Nanobody substitutions against a Rhodanobacteraceae DUF4258 domain-containing protein

The starting design was a nanobody (VHH) of 112 residues that used all three CDR loops to sit against a DUF4258 domain-containing protein from Rhodanobacteraceae. All structures and outcomes here came from computation, and no affinity was measured. Residues are numbered sequentially along each chain, without an antibody numbering scheme.

Target sequence: MTNIVSLNTRMGLPRTLTADELVVLVRELMEQGGRMVAREHAYVRMEERDISMRQVRHVLLRGEVTRGPEWSEYQNWAFTMQADSAGQLISVGGAIDVDLMGQTVIVITVY

Starting design: EVQLVESGGGLVQAGGSLRLSCVASGIFFIAYTMAWYRQPPGNERDWVATIFVITIDYADSVKGRFTVSRDNAKNTLYLQMNSLEPEDTATYYCWDEQRNIWGQGTLVTVSS

Folding the sequences together gives this model.
């Protein structure tokens, strides 16, 4: 029996994505003018958790992948990364997605 | 408008080398899976190589002879072809897998 349960059908996103590729892709997107987008819900969660955008960027640049990447119900590549920041272990949830212009973006969801 | 334009093809003797270029417009190159394909005269297109971020894969027939690289600042993908053989004669295409966009191709002819 084939174990292919869900296929990437969304134009502009890769059909497969490994954790090693994700780490490099996130870093490159942060450095080369790629976009990081936090939705209103993510800002609310950041305030509740007392987490700054600087800490989020730190996790994305220096952290380890702790979940995924995996194809999500929102048709993007969902992941979680984690890093220590000033003695606090911070987890950042996110996804590799595309904007309306077809450009690859990092969408932030905070746990 | 998204376009891929290949260049660098030509006539070369067996054992020689060529470097093909694929220039992309309107694409943030690193975030897309890009591939090289080739179509020998009278035959179907054959996969040559694929690159995504740090991952590069080659067809068995070209491993060790062909090298893919890219220059993100120029939105350019390269195919360095060494130790060319007459069987490498084909029109070479670059392809954006995620958007299903093909270039127009560049002809490589390897004489014996």
């Amino acid at each position: 029996m084939t174990n292919i349960v869900s296929l990437n059908t969304r134009m502009g996103l890769p059909r497969t994505l490994t954790a090693d590729e994700l780490v490099v892709l996130v870093r490159e997107l942060m450095e080369q003018g790629g976009r990081m987008v936090a939705r209103e819900h993510a800002y609310v969660r950041m305030e509740e958790r007392d987490i700054s955008m600087r800490q989020v960027r730190h996790v994305l640049l220096r952290g380890e992948v702790t979940r995924g990447p995996e194809w999500s119900e929102y048709q993007n590549w969902a992941f979680t990364m984690q890093a220590d920041s000033a003695g606090q272990l911070i987890s950042v949830g996110g996804a590799i997605d595309v904007d309306l212009m077809g450009q690859t973006v990092i969408v932030i969801t905070v746990y | 408008e998204v376009q891929l334009v290949e260049s660098g093809g030509g006539l070369v003797q067996a054992g020689g080398s060529l470097r093909l270029s694929c220039v992309a417009s309107g694409i943030f190159f690193i975030a897309y899976t890009m591939a090289w394909y080739r179509q020998p005269p009278g035959n179907e297109r054959d996969w040559v190589a694929t690159i995504f971020v740090i991952t590069i894969d080659y067809a068995d027939s070209v491993k060790g002879r062909f090298t893919v690289s890219r220059d993100n600042a120029k939105n350019t993908l390269y195919l360095q072809m060494n130790s060319l053989e007459p069987e490498d004669t084909a029109t070479y295409y670059c392809w954006d897998e995620q958007r299903n966009i093909w270039g127009q191709g560049t002809l490589v002819t390897v004489s014996s």

In the binder's CDR1, Phe28 lay against target Leu29 and Gln32, Ile30 against Glu28, and Ala31 against Thr104, while Tyr32 touched target Gly12 and hydrogen-bonded to the Gly102 backbone. In CDR2, Phe52, Val53 and Ile54 covered target Pro14, Leu17 and the helical stretch from Asp20 to Leu25, and Thr55 hydrogen-bonded to target Glu21. In CDR3, Gln98 ran along the target loop from Gly12 to Pro14, and Arg99 bonded to the target's Gly102 backbone.

Each candidate carried substitutions in the binder and was compared with the baseline, the best design up to that point.

1. The CDR1 substitution p.Phe28Tyr was predicted to diminish binding. The phenyl ring had rested on target Leu29 and Gln32, and the tyrosine version could not be placed with confidence. A hydroxyl beside a leucine may have been costly to bury.

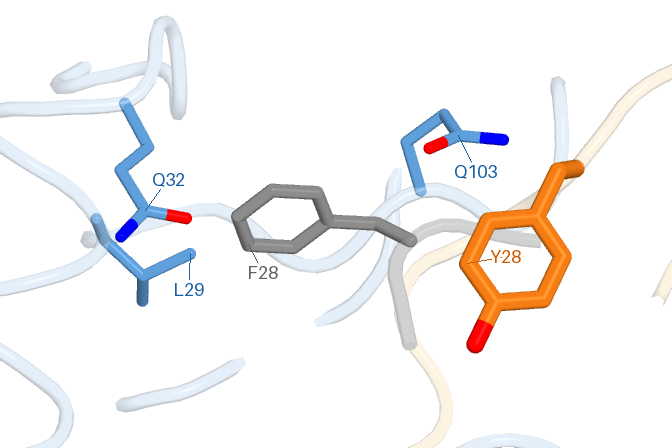
p.Phe28Tyr laid onto the earlier pose, with the old side chain in gray, the new one in orange and target Leu29, Gln32 and Gln103 in blue. These views use one predicted model apiece and draw its polar contacts as dashes; the discussion ignores those that don't recur across predictions.

2. Combining p.Thr33Ser in CDR1 with p.Phe52Ile and p.Val53Thr in CDR2 was predicted to diminish binding. Binder Thr33 had only grazed target Pro14, whereas Phe52 had covered Pro14, Leu17 and Glu21, and Val53 had met Val24 and Leu25. No reliable pose emerged. Smaller or more polar side chains plausibly covered this largely hydrophobic patch less well, though their effects were not separated.

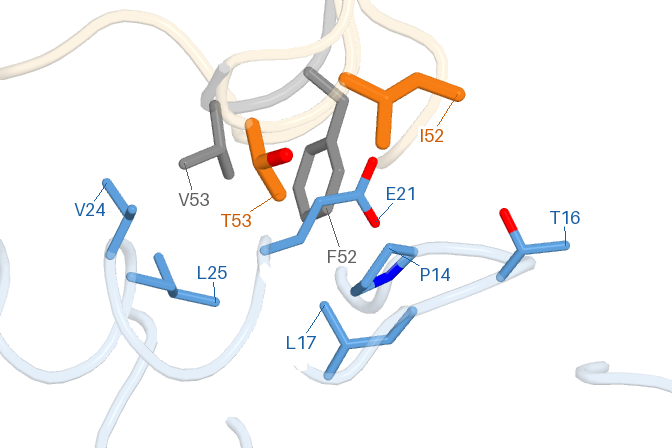
p.Phe52Ile and p.Val53Thr laid onto the earlier pose, near target Pro14, Leu17, Glu21, Val24 and Leu25.

3. With p.Thr55Ser in CDR2 and p.Glu97Pro and p.Asn100Gln in CDR3, the candidate was predicted to diminish binding. Binder Thr55 had bonded to target Glu21, Glu97 had brushed target Arg15, and Asn100 had no lasting partner. Serine retains a hydroxyl and proline restricts the backbone, but the uncertain pose left the cause open.

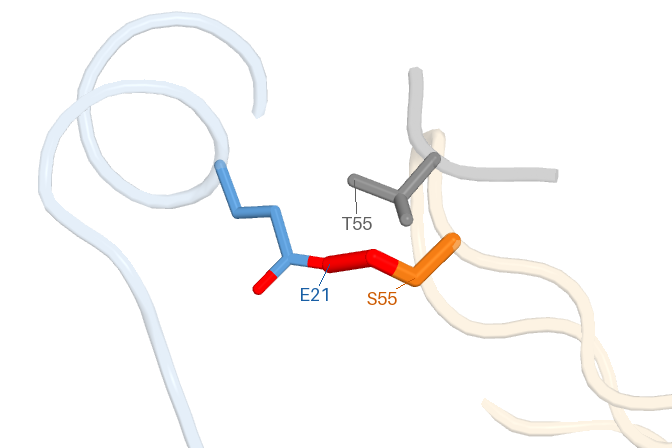
p.Thr55Ser beside target Glu21.

4. On its own, p.Phe52Tyr was predicted to diminish binding, and left no dependable pose. The only addition was a hydroxyl on the CDR2 ring that had lain over target Pro14, Leu17 and Glu21. That site probably lacked either room or a partner for it.

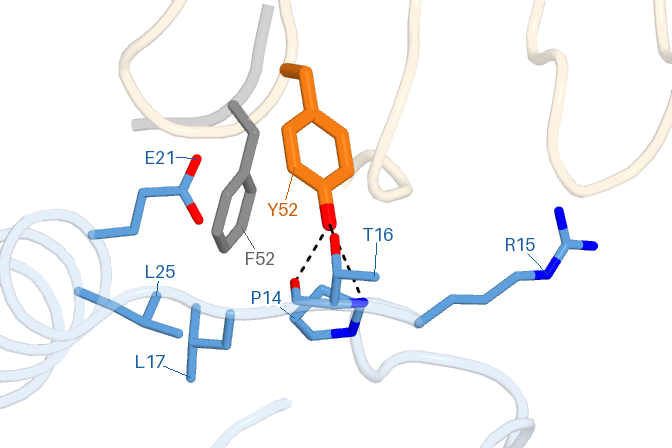
p.Phe52Tyr among target Pro14, Leu17, Glu21 and Leu25.

5. Together, p.Ala31Val, p.Tyr32Trp and p.Arg99Pro were predicted to diminish binding. The first two enlarged CDR1 residues that faced target Thr104, Gly12 and Gly102, while the third removed the CDR3 arginine that had bonded to the Gly102 backbone. Crowding or lost hydrogen bonds could have been responsible, but the model gave no firm placement to check.

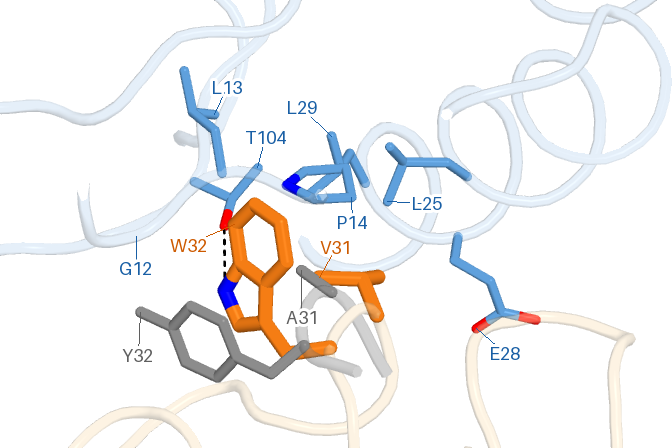
p.Tyr32Trp and p.Ala31Val near target Gly12, Pro14, Leu25 and Thr104.

6. The set p.Phe28Leu, p.Ile30Arg and p.Phe52Arg was predicted to diminish binding, with no settled pose. Arginine might seem a match for the target's Glu28 and Glu21, which binder Ile30 and Phe52 had touched. However, those were packing contacts, which long charged side chains may have failed to replace. The leucine's effect beside target Leu29 and Gln32 could not be singled out.

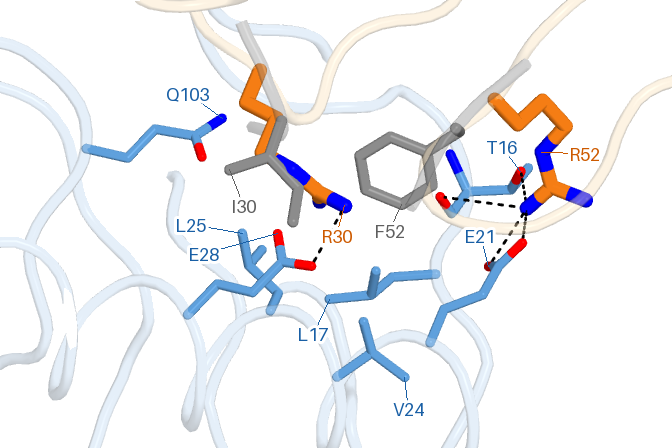
p.Phe52Arg and p.Ile30Arg near target Leu17, Glu21, Val24 and Glu28.

7. Three CDR1 substitutions, p.Gly26His, p.Phe28Ile and p.Phe29Ile, were predicted to boost binding. Where binder Gly26 had scarcely reached target Gln103, His26 made a backbone hydrogen bond to it. Binder Ile28 lay against target Gln32 and Arg35, in place of Leu29 and Gln32, and binder position 29 had no steady contact before or after. Elsewhere, binder Val53 gained contact with target Glu21, and framework Asn72 with target Glu28. This suggested a small resettling of the nanobody that no single substitution could be credited with. All three were carried into the new baseline.

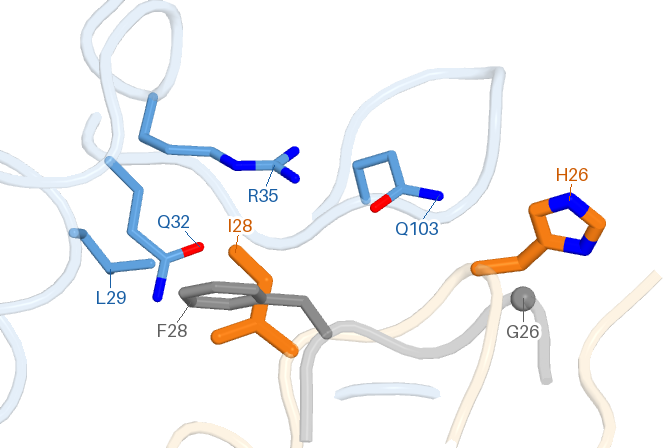
p.Phe28Ile and p.Gly26His with target Leu29, Gln32, Arg35 and Gln103.

8. The CDR3 charge reversal p.Glu97Lys was predicted to leave binding essentially unchanged. The glutamate had only skimmed target Arg15, and the lysine found no steady partner, so there was apparently little to lose in this pose. The baseline kept Glu97.

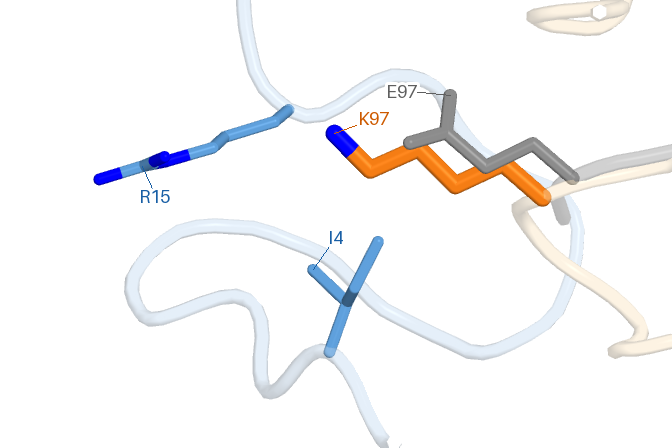
p.Glu97Lys with target Ile4 and Arg15.

9. In CDR1, p.Ile28Asn was predicted to diminish binding sharply. Isoleucine had packed against target Gln32 and Arg35, and with asparagine the pose became unreliable. Although both partners are polar, their side chains contain stretches of carbon that probably suited a nonpolar neighbour better than a small amide.

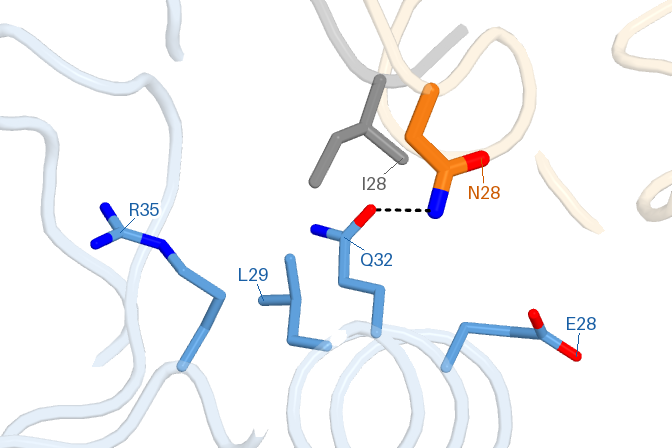
p.Ile28Asn near target Glu28, Leu29, Gln32 and Arg35.

10. Tested alone, p.Phe52Ile was predicted to diminish binding greatly and gave no trustworthy placement. Isoleucine is hydrophobic but lacks the broad face that had spanned target Pro14, Leu17 and Glu21. Taken with the tyrosine result, this suggested that the site needed a ring of just phenylalanine's shape and polarity.

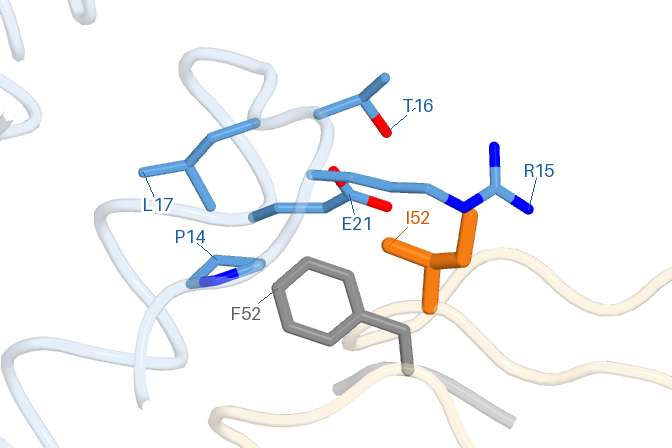
p.Phe52Ile beside target Pro14, Leu17 and Glu21.

11. A candidate carrying p.Phe52Ile, p.Val53Thr and p.Arg99Tyr was predicted to diminish binding severely, and its pose was unresolved. Besides losing the CDR2 ring, it put a hydroxyl where binder Val53 had met target Glu21 and Val24, and replaced the arginine that had touched target Met11 and bonded to Gly102. Since p.Phe52Ile alone had caused a large drop, little could be inferred about the other two.

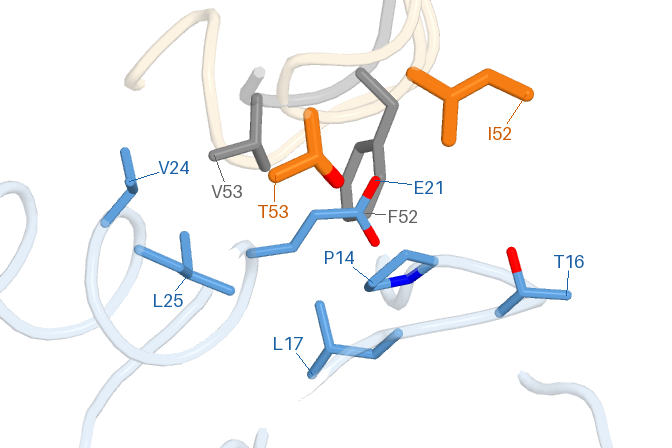
p.Val53Thr and p.Phe52Ile near target Pro14, Leu17, Glu21 and Val24.

12. Enlarging a CDR1 side chain with p.Ile30Phe was predicted to diminish binding heavily. The isoleucine had leaned on Glu28 in the target helix, and the phenylalanine version had no convincing pose. A rigid ring may have been too bulky there.

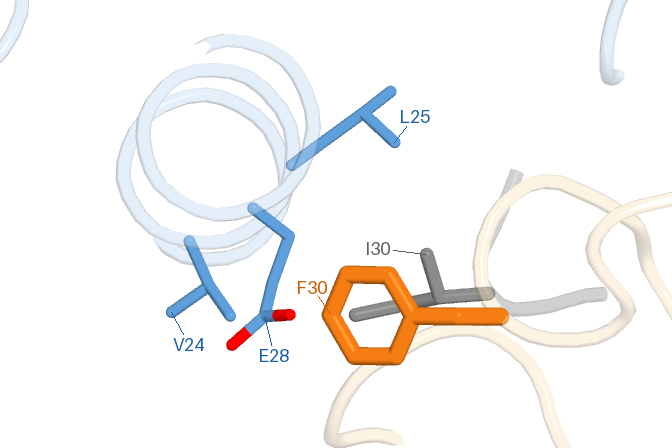
p.Ile30Phe beside target Val24, Leu25 and Glu28.

13. The substitution p.Ile28Trp was predicted to diminish binding. The indole rested on target Leu29 and Gln32, as the original phenylalanine had, giving up the isoleucine's contact with Arg35. Binder Asn72 also lost touch with target Glu28. The large ring thus found a place, but perhaps by shifting the neighbouring framework away from the helix.

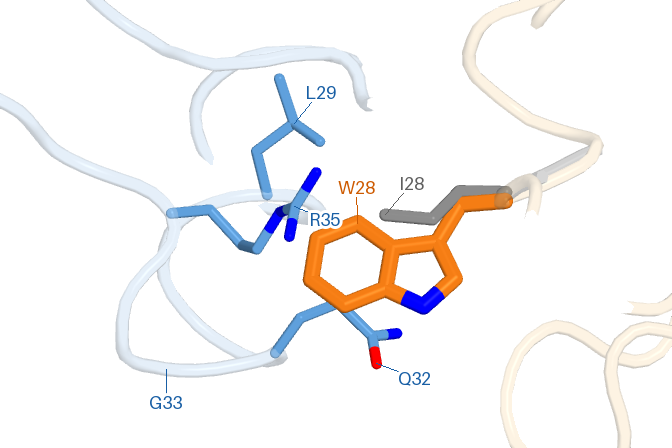
p.Ile28Trp with target Leu29, Gln32, Gly33 and Arg35.

14. Within CDR2, p.Phe52Asp, p.Ile54Trp and p.Thr55Ser were together predicted to diminish binding steeply. Aspartate replaced the ring with a negative charge near target Glu21, tryptophan added bulk where isoleucine had fitted against target Asp20 and Val24, and serine trimmed the residue bonded to Glu21. With no secure pose, repulsion and lost packing were plausible causes that could not be separated.

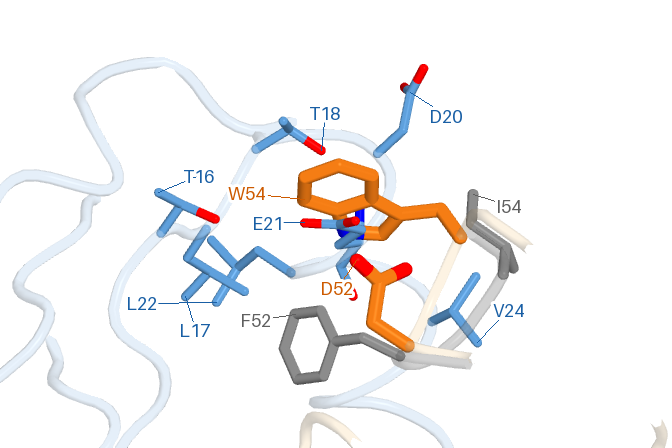
p.Ile54Trp and p.Phe52Asp laid onto the earlier pose, near target Leu17, Asp20, Glu21 and Val24.

15. By itself, p.Val53Ser was predicted to diminish binding by a wide margin. Valine had packed against target Glu21 and Val24. Serine still touched Glu21 and added a hydrogen bond to its backbone, but no longer reached Val24. The new bond apparently did not make up for the lost nonpolar contact with the helix.

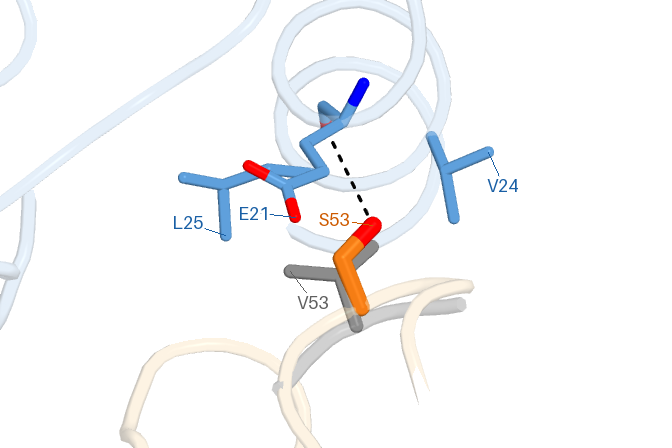
p.Val53Ser beside target Glu21, Val24 and Leu25.

16. The CDR1 substitution p.Tyr32His was predicted to boost binding strongly. Tyrosine had packed against target Gly12 and bonded to the Gly102 backbone, whereas histidine only brushed Gly12 and Thor104's side of the site. These lighter contacts did not explain the gain, although a smaller ring may have let neighbouring residues settle better. This candidate became the baseline.

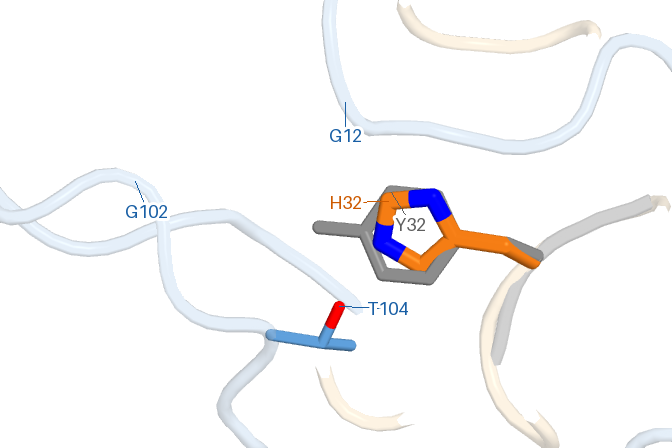
p.Tyr32His with target Gly12, Gly102 and Thr104.

17. Joining p.Ile30Met with p.Glu97Arg and p.Arg99Glu was predicted to diminish binding drastically, leaving the placement uncertain. In this baseline, binder Glu97 formed a salt bridge with target Arg15, so an arginine there would have faced a like charge. Binder Arg99 had lain on target Met11 and Gly12 and bonded to the Gly102 backbone, a donor role that glutamate cannot fill. The methionine also altered the packing against target Glu28, so any of the three could have contributed.

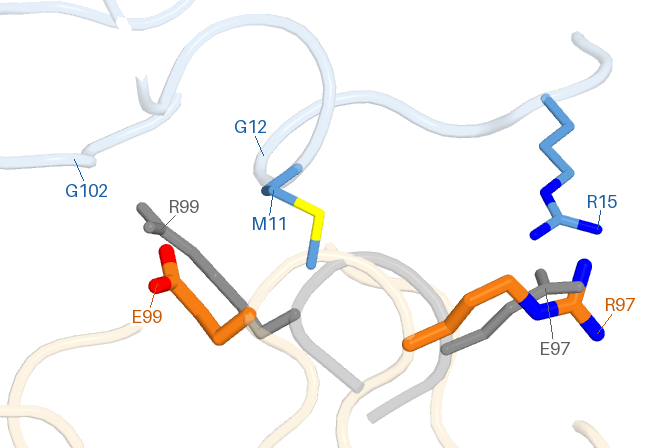
p.Glu97Arg and p.Arg99Glu with target Met11, Gly12, Arg15 and Gly102.

18. The combination of p.Ile27Asp, p.Val53Leu and p.Ile54Val was predicted to diminish binding substantially. Binder Ile27 had made only glancing contact with target Gln103, while Val53 and Ile54 had shared target Val24 and touched Glu21 and Asp20, respectively. No credible pose remained. The CDR2 pair stayed hydrophobic, so its shape may have mattered, but the new CDR1 charge was another possible cause.

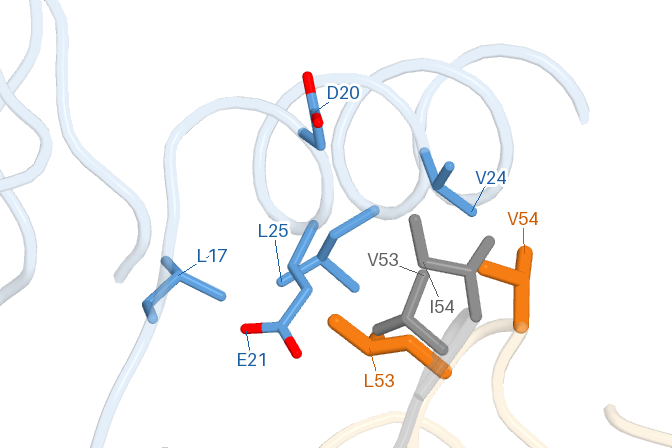
p.Val53Leu and p.Ile54Val near target Asp20, Glu21, Val24 and Leu25.

19. In CDR3, p.Arg99Pro was predicted to diminish binding. Proline kept the contact with target Met11 but lost the arginine's contact with Gly12 and its bond to the Gly102 backbone. Next door, binder Gln98 lost a hydrogen bond to target Gly12 and its packing on Gly12 and Leu13, although binder His32 moved onto Gly12. Proline's constrained backbone probably disturbed the fit of CDR3 along the target loop.

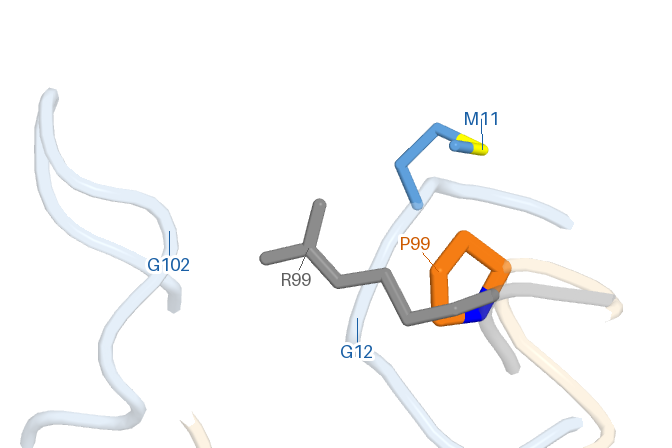
p.Arg99Pro with target Met11, Gly12 and Gly102.

The best design overall was candidate 16, which carried p.Gly26His, p.Phe28Ile, p.Phe29Ile and p.Tyr32His. It was predicted to bind far better than the starting design, with moderate confidence in the modelled interface.

Final design: EVQLVESGGGLVQAGGSLRLSCVASHIIIIAHTMAWYRQPPGNERDWVATIFVITIDYADSVKGRFTVSRDNAKNTLYLQMNSLEPEDTATYYCWDEQRNIWGQGTLVTVSS

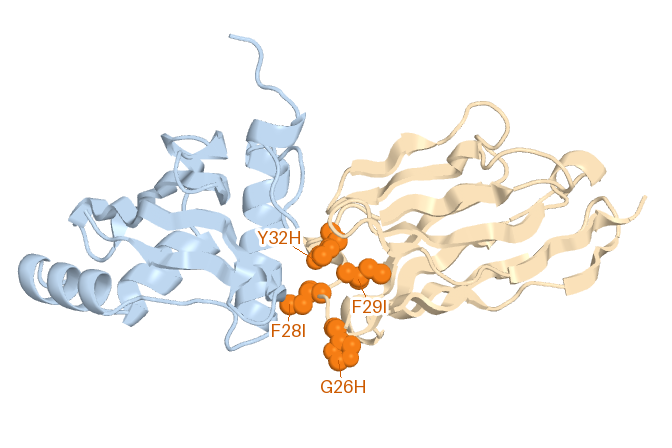
The final complex, with the target in pale blue, the binder in pale orange and the side chains that differ from the start as orange spheres.

Against this target, the predictions favored a closely fitted, nonpolar CDR2. Binder Phe52 covered target Pro14, Leu17 and Glu21, while Val53 and Ile54 met the helix around Val24, and Thr55 bonded to Glu21. Single substitutions supported the ring at 52 and the valine at 53; positions 54 and 55 were only changed in combinations.

In CDR1, they favored compact hydrophobic residues at binder positions 28 and 30, facing target Arg35 and Glu28, and histidine over tyrosine at 32. Binder His26, with its backbone bond to target Gln103, belonged to an improved combination, and Ala31 remained against target Thr104. In CDR3, the preferred model had Gln98 bonded to target Gly12, Arg99 bonded to the Gly102 backbone, and Glu97 paired with Arg15, although that acid had been dispensable in an earlier baseline.

The predictions argued against asparagine or larger rings at binder position 28, phenylalanine at 30, departures from phenylalanine at 52, a small polar residue at 53, and proline at 99. Overall, they favored side chains that preserved snug nonpolar packing and the fit of CDR3 along the target backbone over those that added bulk or traded packing for a hydrogen bond.